The binder, a nanobody, covered a largely helical surface of a YdhG-like domain-containing protein from Cellulomonas, where leucines and alanines lay among charged side chains. All structures and binding outcomes described here were computed, and none was tested experimentally.

Target sequence: MARGDAPASTVEEYLDALPAADAAALRRVRDEILALVPGGDQRISYQVPCVTYRDRPLVSLSRARDHLSLHLQSPPLARALAGTVTDVRWSGATAHFTADAPPSRATLEQVVRGRIAEVDARLDARSAGRG

Starting nanobody: QWQLVESGGGLVQAGGSLRLSCTASGFTVSKFVMGWYRQTAGNEREWVAFILYPGFALYADSVKGRFTISRDNAKNTVYLQMNSLKPEDTAVYYCAAQSRSRYSVRGEYMSYWGQGTPVTVSS

Here is the predicted structure of the unmutated complex.
């Protein structure tokens, strides 16, 4: 039976199934992102780890055969950062990296700040519209 | 030490244009999340626009396509270009800034506010 084929139900279950170096790198990136996000939480979404903010998806993380990915879920933000952020490889709204070359703290701060701004702007616009 | 000063408000006919300015002293606008809010009497402030990074600005749905936020670092000034103005755009417009040490841009988390510049759009 292929027990390793079942989708992970928790973020730690997902990470525990990875090669040690990849798991350590993604855990470090996840922890740093959570530390930056006020009231941030995490869940599995679309079979990968997803950090949430105000009960909305913020960013996701995944592992592929030859790289790790930080999914911004915002093409406009990725385009803006790709002009100045060079410690990751950009592909659409996704930043690719490796276990031995993770995104810098400065990169994670810029990603998190931009995504929080998008979520806040969207949610605050709904609240203002109710008056 | 810090100050945000809005200017450029006034009376304009519907369909017209107006450019608001917000000049900062005591801090550098390029290092902050800069934004515009507006408020009518008896209501809460309504978010209008943010500028976070070169090439990355966010707009409320009600102004998208009509308003443009921009930044001139040499003048330490943020602008709001308002085109195709409607009577519904009548409000006091406030400039706001959030420091780099804070990541949420909700209005309650803005660190600095200007005193506002009134805009009246007549039909």
């Amino acid at each position: 039976m292929a027990r390793g084929d079942a989708p992970a139900s928790t973020v730690e279950e997902y990470l525990d199934a990875l090669p040690a170096a990849d798991a350590a790198a993604l855990r470090r990136v996840r922890d740093e992102i959570l530390a930056l996000v006020p009231g941030g939480d995490q869940r599995i979404s679309y079979q990968v780890p997803c950090v949430t903010y105000r009960d909305r998806p913020l960013v996701s993380l995944s592992r592929a055969r030859d790289h790790l990915s930080l999914h911004l879920q915002s093409p406009p933000l990725a385009r803006a950062l790709a002009g100045t952020v060079t410690d990751v490889r950009w592909s659409g709204a996704t930043a690719h990296f490796t276990a031995d070359a993770p995104p810098s703290r400065a990169t994670l701060e810029q990603v998190v700040r931009g995504r929080i701004a998008e979520v806040d702007a969207r949610l605050d616009a709904r609240s203002a519209g109710r008056g | 030490q810090w100050q945000l000063v809005e200017s450029g408000g006034g009376l304009v006919q519907a369909g017209g244009s107006l450019r608001l300015s917000c000049t900062a002293s005591g801090f550098t606008v390029s290092k902050f999340v800069m934004g515009w809010y507006r408020q009518t009497a008896g209501n809460e402030r309504e978010w209008v626009a943010f500028i976070l990074y070169p090439g990355f600005a966010l707009y409320a749905d009600s102004v998208k396509g009509r308003f443009t936020i921009s930044r001139d670092n040499a003048k330490n000034t943020v602008y709001l270009q308002m085109n195709s103005l409607k009577p519904e755009d009548t409000a006091v417009y406030y400039c706001a800034a959030q420091s780099r040490s804070r990541y949420s841009v909700r209005g309650e988390y803005m660190s600095y506010w200007g005193q506002g510049t009134p805009v009246t759009v007549s039909s």

Numbering is sequential along each chain and follows no antibody scheme. Each candidate carried mutations in the binder and was compared with the parent sequence, the best design up to that point.

## Candidate 1

G55I replaced a CDR2 glycine that grazed target Ala80, and V105F a CDR3 valine that grazed target Asp120. When both were introduced, the predicted verdict for binding was improvement. Ile55 packed against Ala80, while Phe105 covered target Arg113, Ile116 and Ala117 and hydrogen-bonded through its backbone to Asp120. The larger nonpolar side chains probably buried more helical surface. Both were kept.

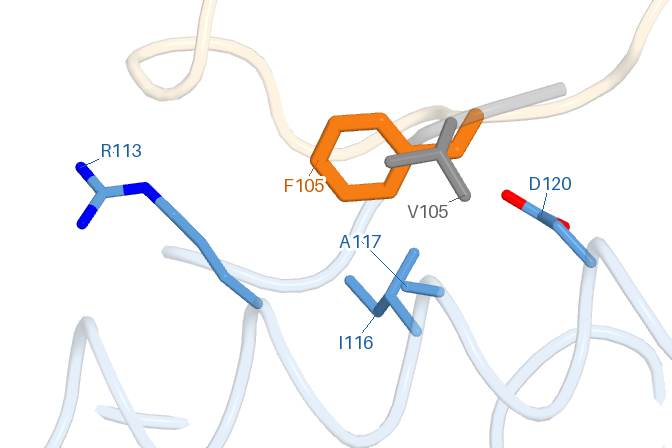
V105F beside target Arg113, Ile116, Ala117 and Asp120, with the old side chain gray, the new one orange and target residues blue. Each close-up shows one of several predicted models, with close polar atoms joined by dashes; the description keeps to bonds found in a majority of the models.

## Candidate 2

Y53L replaced a CDR2 tyrosine that lay against target Leu77, Leu81 and Gln110 and hydrogen-bonded to the Gln110 backbone. S104Y enlarged a CDR3 serine that brushed target Tyr53, Ile116 and Asp120. These mutations in the binding region strongly disfavored predicted binding. The binder shifted, with Leu53 retaining only Leu81 and Tyr104 reaching target Pro38. Leucine may have been too small to replace the ring.

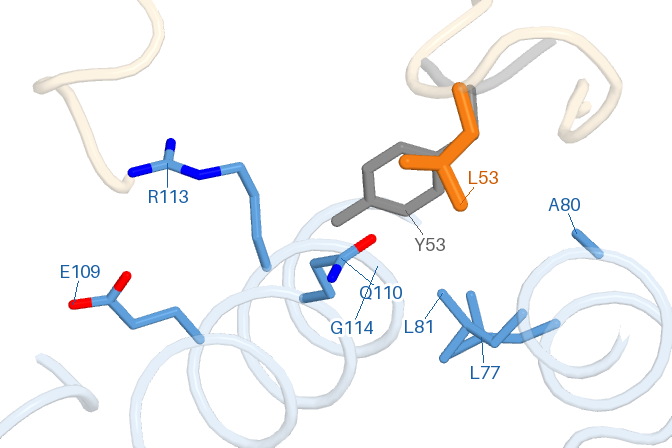
Y53L near target Leu77, Leu81 and Gln110.

## Candidate 3

Y53N and S104R altered the same well-packed tyrosine and lightly engaged serine. Under this pair, predicted affinity went down sharply. No reliable binding arrangement emerged, although a small polar asparagine would plausibly suit the target's leucines poorly.

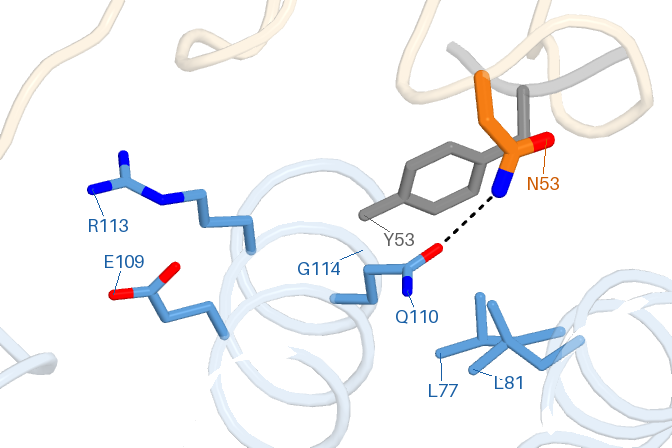
Y53N with target Leu77, Leu81 and Gln110.

## Candidate 4

Y53F removed the hydroxyl from the ring facing target Leu77, Leu81 and Gln110, while K31S changed a CDR1 lysine with no lasting target contact. Modeled binding worsened. Ser31 stayed unengaged, and Phe53 preserved the packing but lacked the hydrogen bond. Another bond, from framework Tyr37 to target Asp124, also disappeared, and these losses may have contributed.

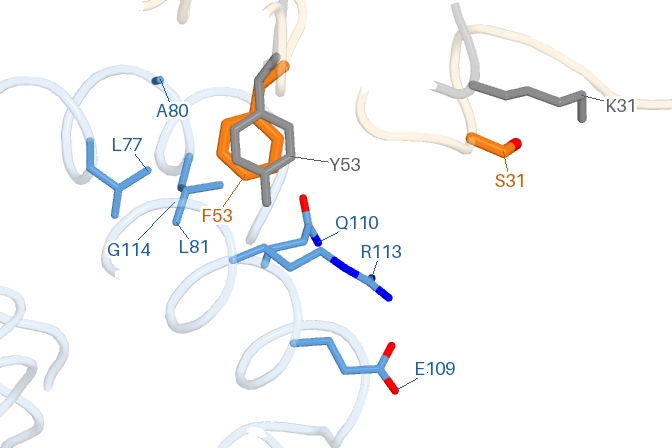
Y53F and K31S, shown with target Leu77, Leu81 and Gln110.

## Candidate 5

Y53F returned with L58R, at a CDR2 leucine resting on target Glu118, and G107K, at a CDR3 glycine whose backbone hydrogen-bonded to target Asp124. Predicted affinity improved over the parent sequence. Arg58 formed a salt bridge with Glu118 and reached target Pro76, while Lys107 added packing against Asp124. Positive charges facing these acids may have outweighed the hydrogen bond missing at Phe53. All three mutations were carried forward.

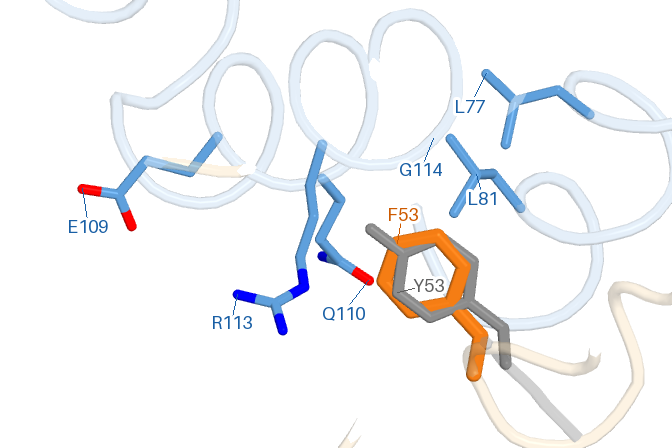
Y53F amid target Leu77, Leu81, Gln110 and Gly114.

## Candidate 6

V33Y enlarged a CDR1 valine that scarcely reached target Arg113, and R100A trimmed a CDR3 arginine without a steady partner. With these introduced, the computed verdict was improved binding. Tyr33 settled on target Ala117, and Ala100 brushed Arg113. Added packing, less positive charge near Arg113, or both could have helped. The pair joined the parent sequence.

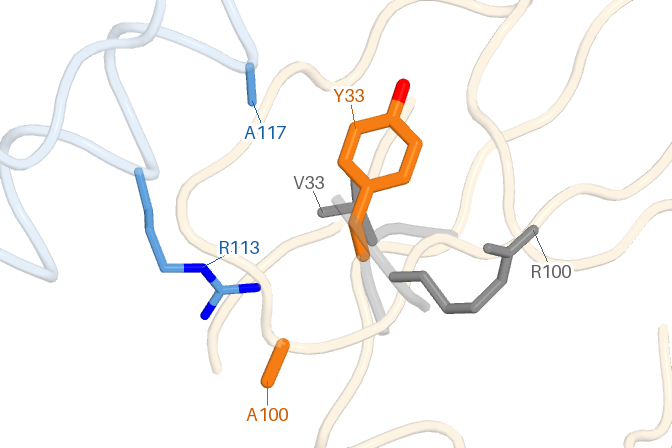
V33Y and R100A beside target Arg113 and Ala117.

## Candidate 7

R58Y removed the arginine paired with target Glu118. R106E reversed a CDR3 charge lying against target Arg54 and Asp120. Together they were predicted to disfavor binding greatly, and no dependable complex was obtained. Any relief of repulsion from Arg54 was perhaps outweighed by losing the salt bridge and placing an acid near Asp120.

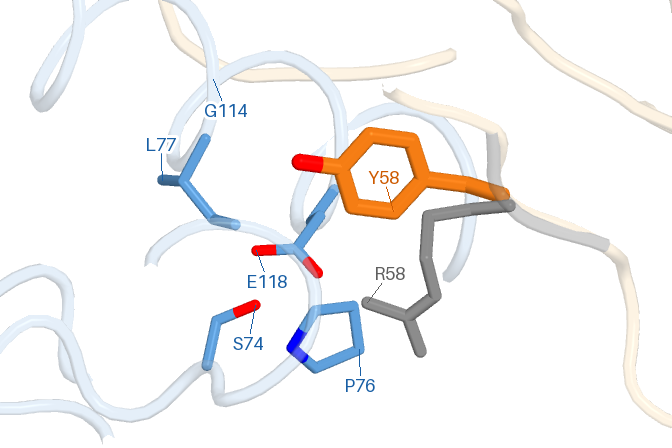
R58Y laid onto the parent's pose near target Pro76 and Glu118.

## Candidate 8

S101W replaced a CDR3 serine that skimmed target Arg113. K107V replaced the lysine that by then formed a salt bridge with target Asp124. Under these mutations, expected affinity fell steeply. The binder could not be placed with confidence, so crowding by tryptophan and loss of the charge pair remained only possible explanations.

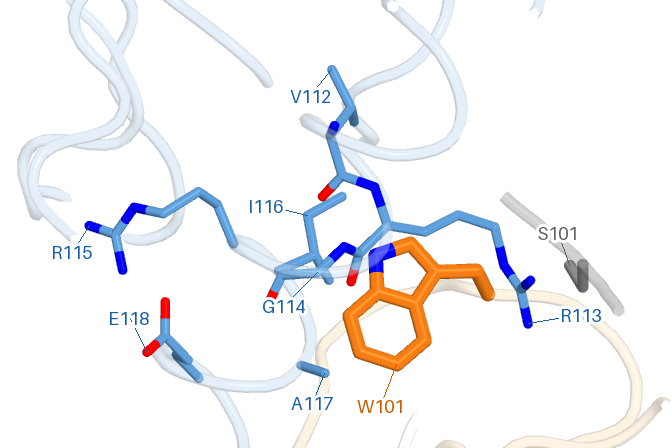
S101W superimposed on the parent's pose beside target Arg113, Ile116 and Ala117.

## Candidate 9

F53K replaced the ring contacting target Leu77, Leu81, Gln110 and Gly114, and K107H changed the partner of target Asp124. Predicted binding worsened greatly, leaving no trustworthy pose. Lysine's charge was probably costly to bury beside leucines, and a mostly neutral histidine would pair less well with aspartate.

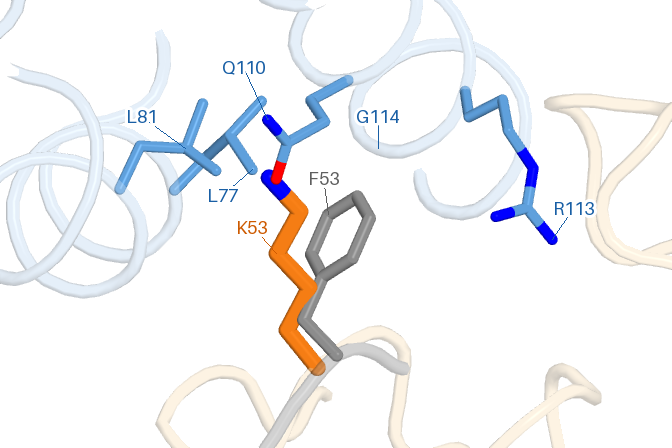
F53K laid onto the parent's pose near target Leu77, Leu81 and Gln110.

## Candidate 10

F56Y added a hydroxyl to the CDR2 ring lying on target Pro76, Leu77, Ala80, Gly114 and Glu118, while R58Y again replaced the arginine paired with Glu118. Computed affinity was diminished versus the parent sequence. Tyr56 hydrogen-bonded to Glu118 but left Gly114, and Tyr58 lay against target Glu118 and Arg122. The new hydrogen bond apparently did not make up for the salt bridge.

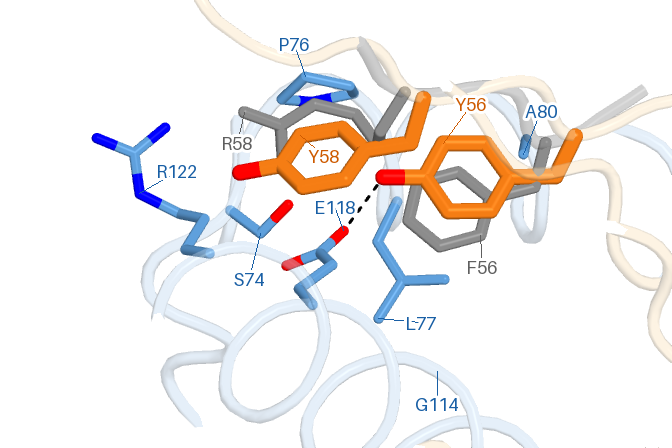
F56Y and R58Y with target Pro76, Leu77, Glu118 and Arg122.

## Candidate 11

L52D put an acid in place of a CDR2 leucine touching target Arg113, and F56V shrank the ring spanning target Leu77 and Glu118. With both introduced, the predicted verdict was severe impairment. No convincing pose was found, but both mutations removed nonpolar surface that had probably helped seat the loop.

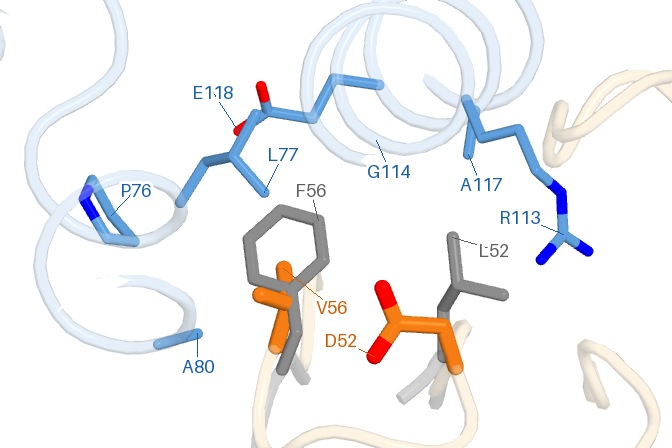
F56V and L52D overlaid on the parent's pose near target Leu77, Arg113 and Glu118.

## Candidate 12

F50V shortened a CDR2 side chain covering target Ala117, Glu118 and Ala121, and R58Y removed the charge facing Glu118. This pair heavily disfavored modeled binding. The binder shifted, Val50 made no steady contact, and Tyr58 rested on Ala117 and Glu118. Valine was probably too short to reach the helix, compounding the loss of the salt bridge.

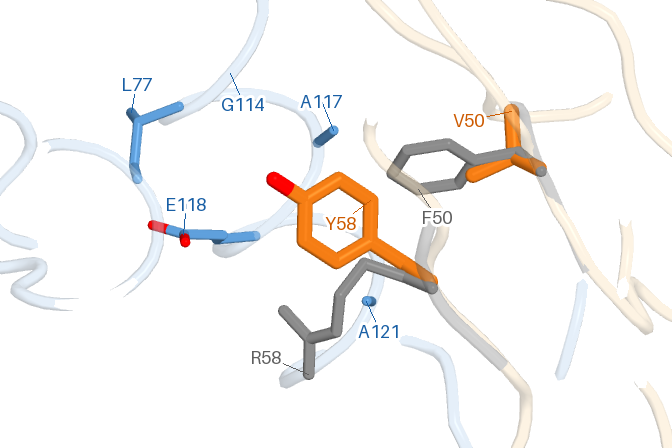
R58Y and F50V near target Ala117, Glu118 and Ala121, with the old binder laid onto the new pose.

## Candidate 13

F53Y restored the hydroxyl on the ring beside target Leu77 and Leu81, while S101D replaced the serine grazing target Arg113. Under these changes, predicted affinity dropped sharply. The binder adopted a different pose, with its Tyr53 on target Arg27 and Arg28 and its Asp101 on target Thr10 and Glu12. Since tyrosine had fitted the original site earlier, aspartate was the likelier cause, though it was never tested alone.

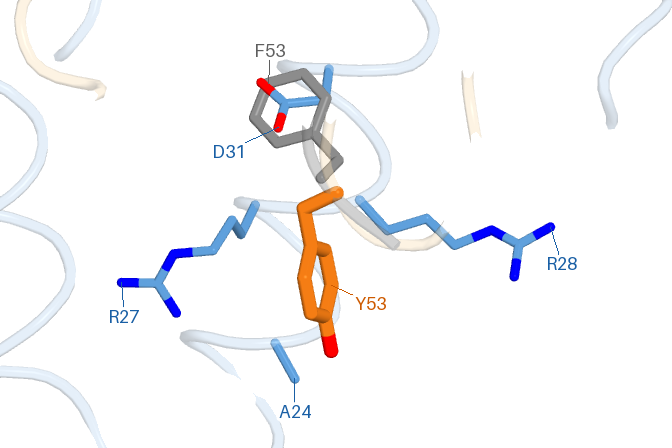
F53Y near target Arg27, Arg28 and Asp31, with the old binder laid onto the new pose.

## Candidate 14

F50E introduced an acid where phenylalanine had covered target Ala117, Glu118 and Ala121, and R58K shortened the side chain paired with Glu118. Binding was expected to worsen greatly, and the pose was unresolved. Glu50 may have repelled Glu118, while lysine's separate effect could not be judged.

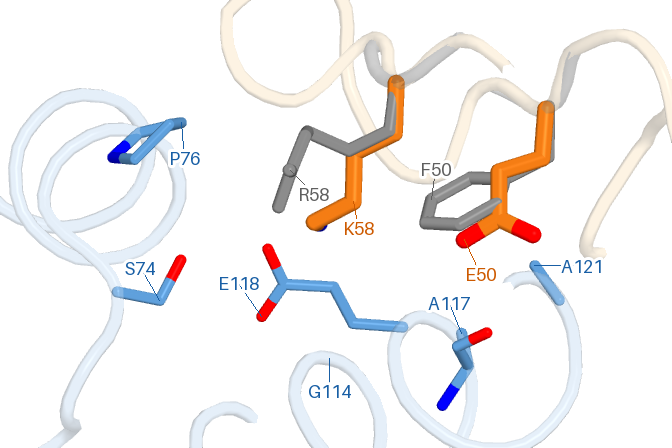
R58K and F50E laid onto the parent's pose beside target Pro76, Glu118 and Ala121.

## Candidate 15

F53W enlarged the ring beside the target's leucine pair and Gly114. R102L replaced a CDR3 arginine that touched target Leu36 and formed a salt bridge with target Glu109. Predicted affinity was greatly diminished versus the parent sequence. Trp53 exchanged Gly114 for target Arg113, which Leu102 only brushed, and framework Trp47 lost its backbone hydrogen bond to target Asp124. The bulkier ring may have disturbed the fit, but the contacts did not clearly explain so large a loss.

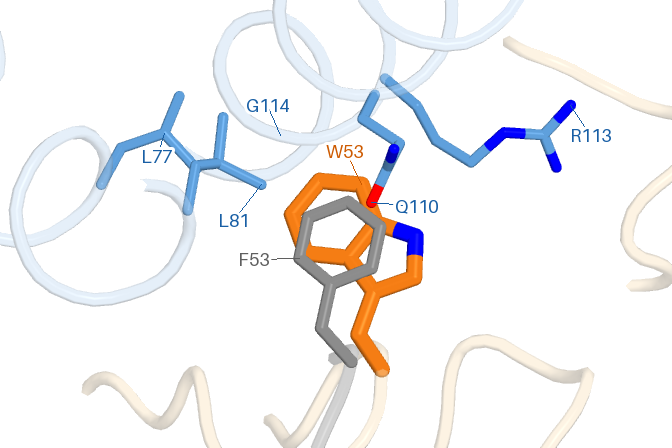
F53W among target Leu77, Leu81, Gln110 and Arg113.

## Candidate 16

Q98T changed a CDR3 glutamine with no persistent target contact, and R102S replaced the arginine touching target Leu36 and Glu109. When they were introduced, the computed verdict was improvement, and both were kept. Thr98 remained unengaged, while the Ser102 backbone hydrogen-bonded to target Arg113. The Glu109 salt bridge thus appeared dispensable, perhaps because a small residue let the loop settle against the helix.

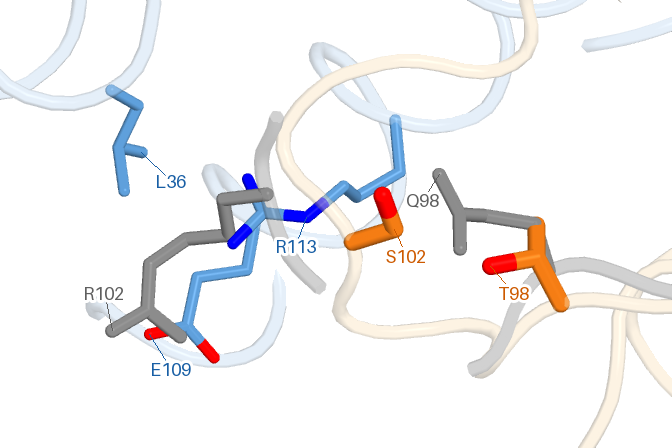
R102S and Q98T, shown with target Leu36, Glu109 and Arg113.

## The resulting interface

Candidate 16 was the best design overall, with a confidently modeled interface and far better predicted binding than the starting nanobody. It carried V33Y, Y53F, G55I, L58R, Q98T, R100A, R102S, V105F and G107K.

Final sequence: QWQLVESGGGLVQAGGSLRLSCTASGFTVSKFYMGWYRQTAGNEREWVAFILFPIFARYADSVKGRFTISRDNAKNTVYLQMNSLKPEDTAVYYCAATSASSYSFRKEYMSYWGQGTPVTVSS

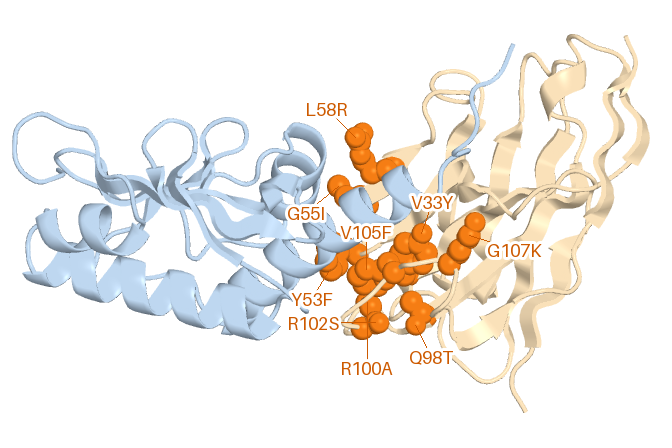
The whole final complex, with the target pale blue, the binder pale orange and side chains that differ from the start as orange spheres.

Because mutations always came in groups, preferences at single positions remained inferences. The predictions favored aromatic rings spread over the target's helices: binder Phe53 and Phe56, flanked by Ile55, on the patch around target Leu77, Ala80 and Leu81, and binder Tyr33, Phe50 and Phe105 around target Ala117. They also favored positive side chains facing acids, with binder Arg58 at target Glu118 and binder Lys107 at target Asp124. Backbone hydrogen bonds completed the interface, linking binder Trp47 to Asp124 and the small binder residues Ser101 and Ser102 to target Arg113.

The predictions disfavored candidates with nonaromatic residues or tryptophan at binder position 53, valine at 50 or 56, tyrosine at 58, tryptophan at 101, or acids at 50, 52, 101 or 106. Overall, they favored phenylalanine-sized rings on the nonpolar helical surface, bordered by basic residues that met the target's acids.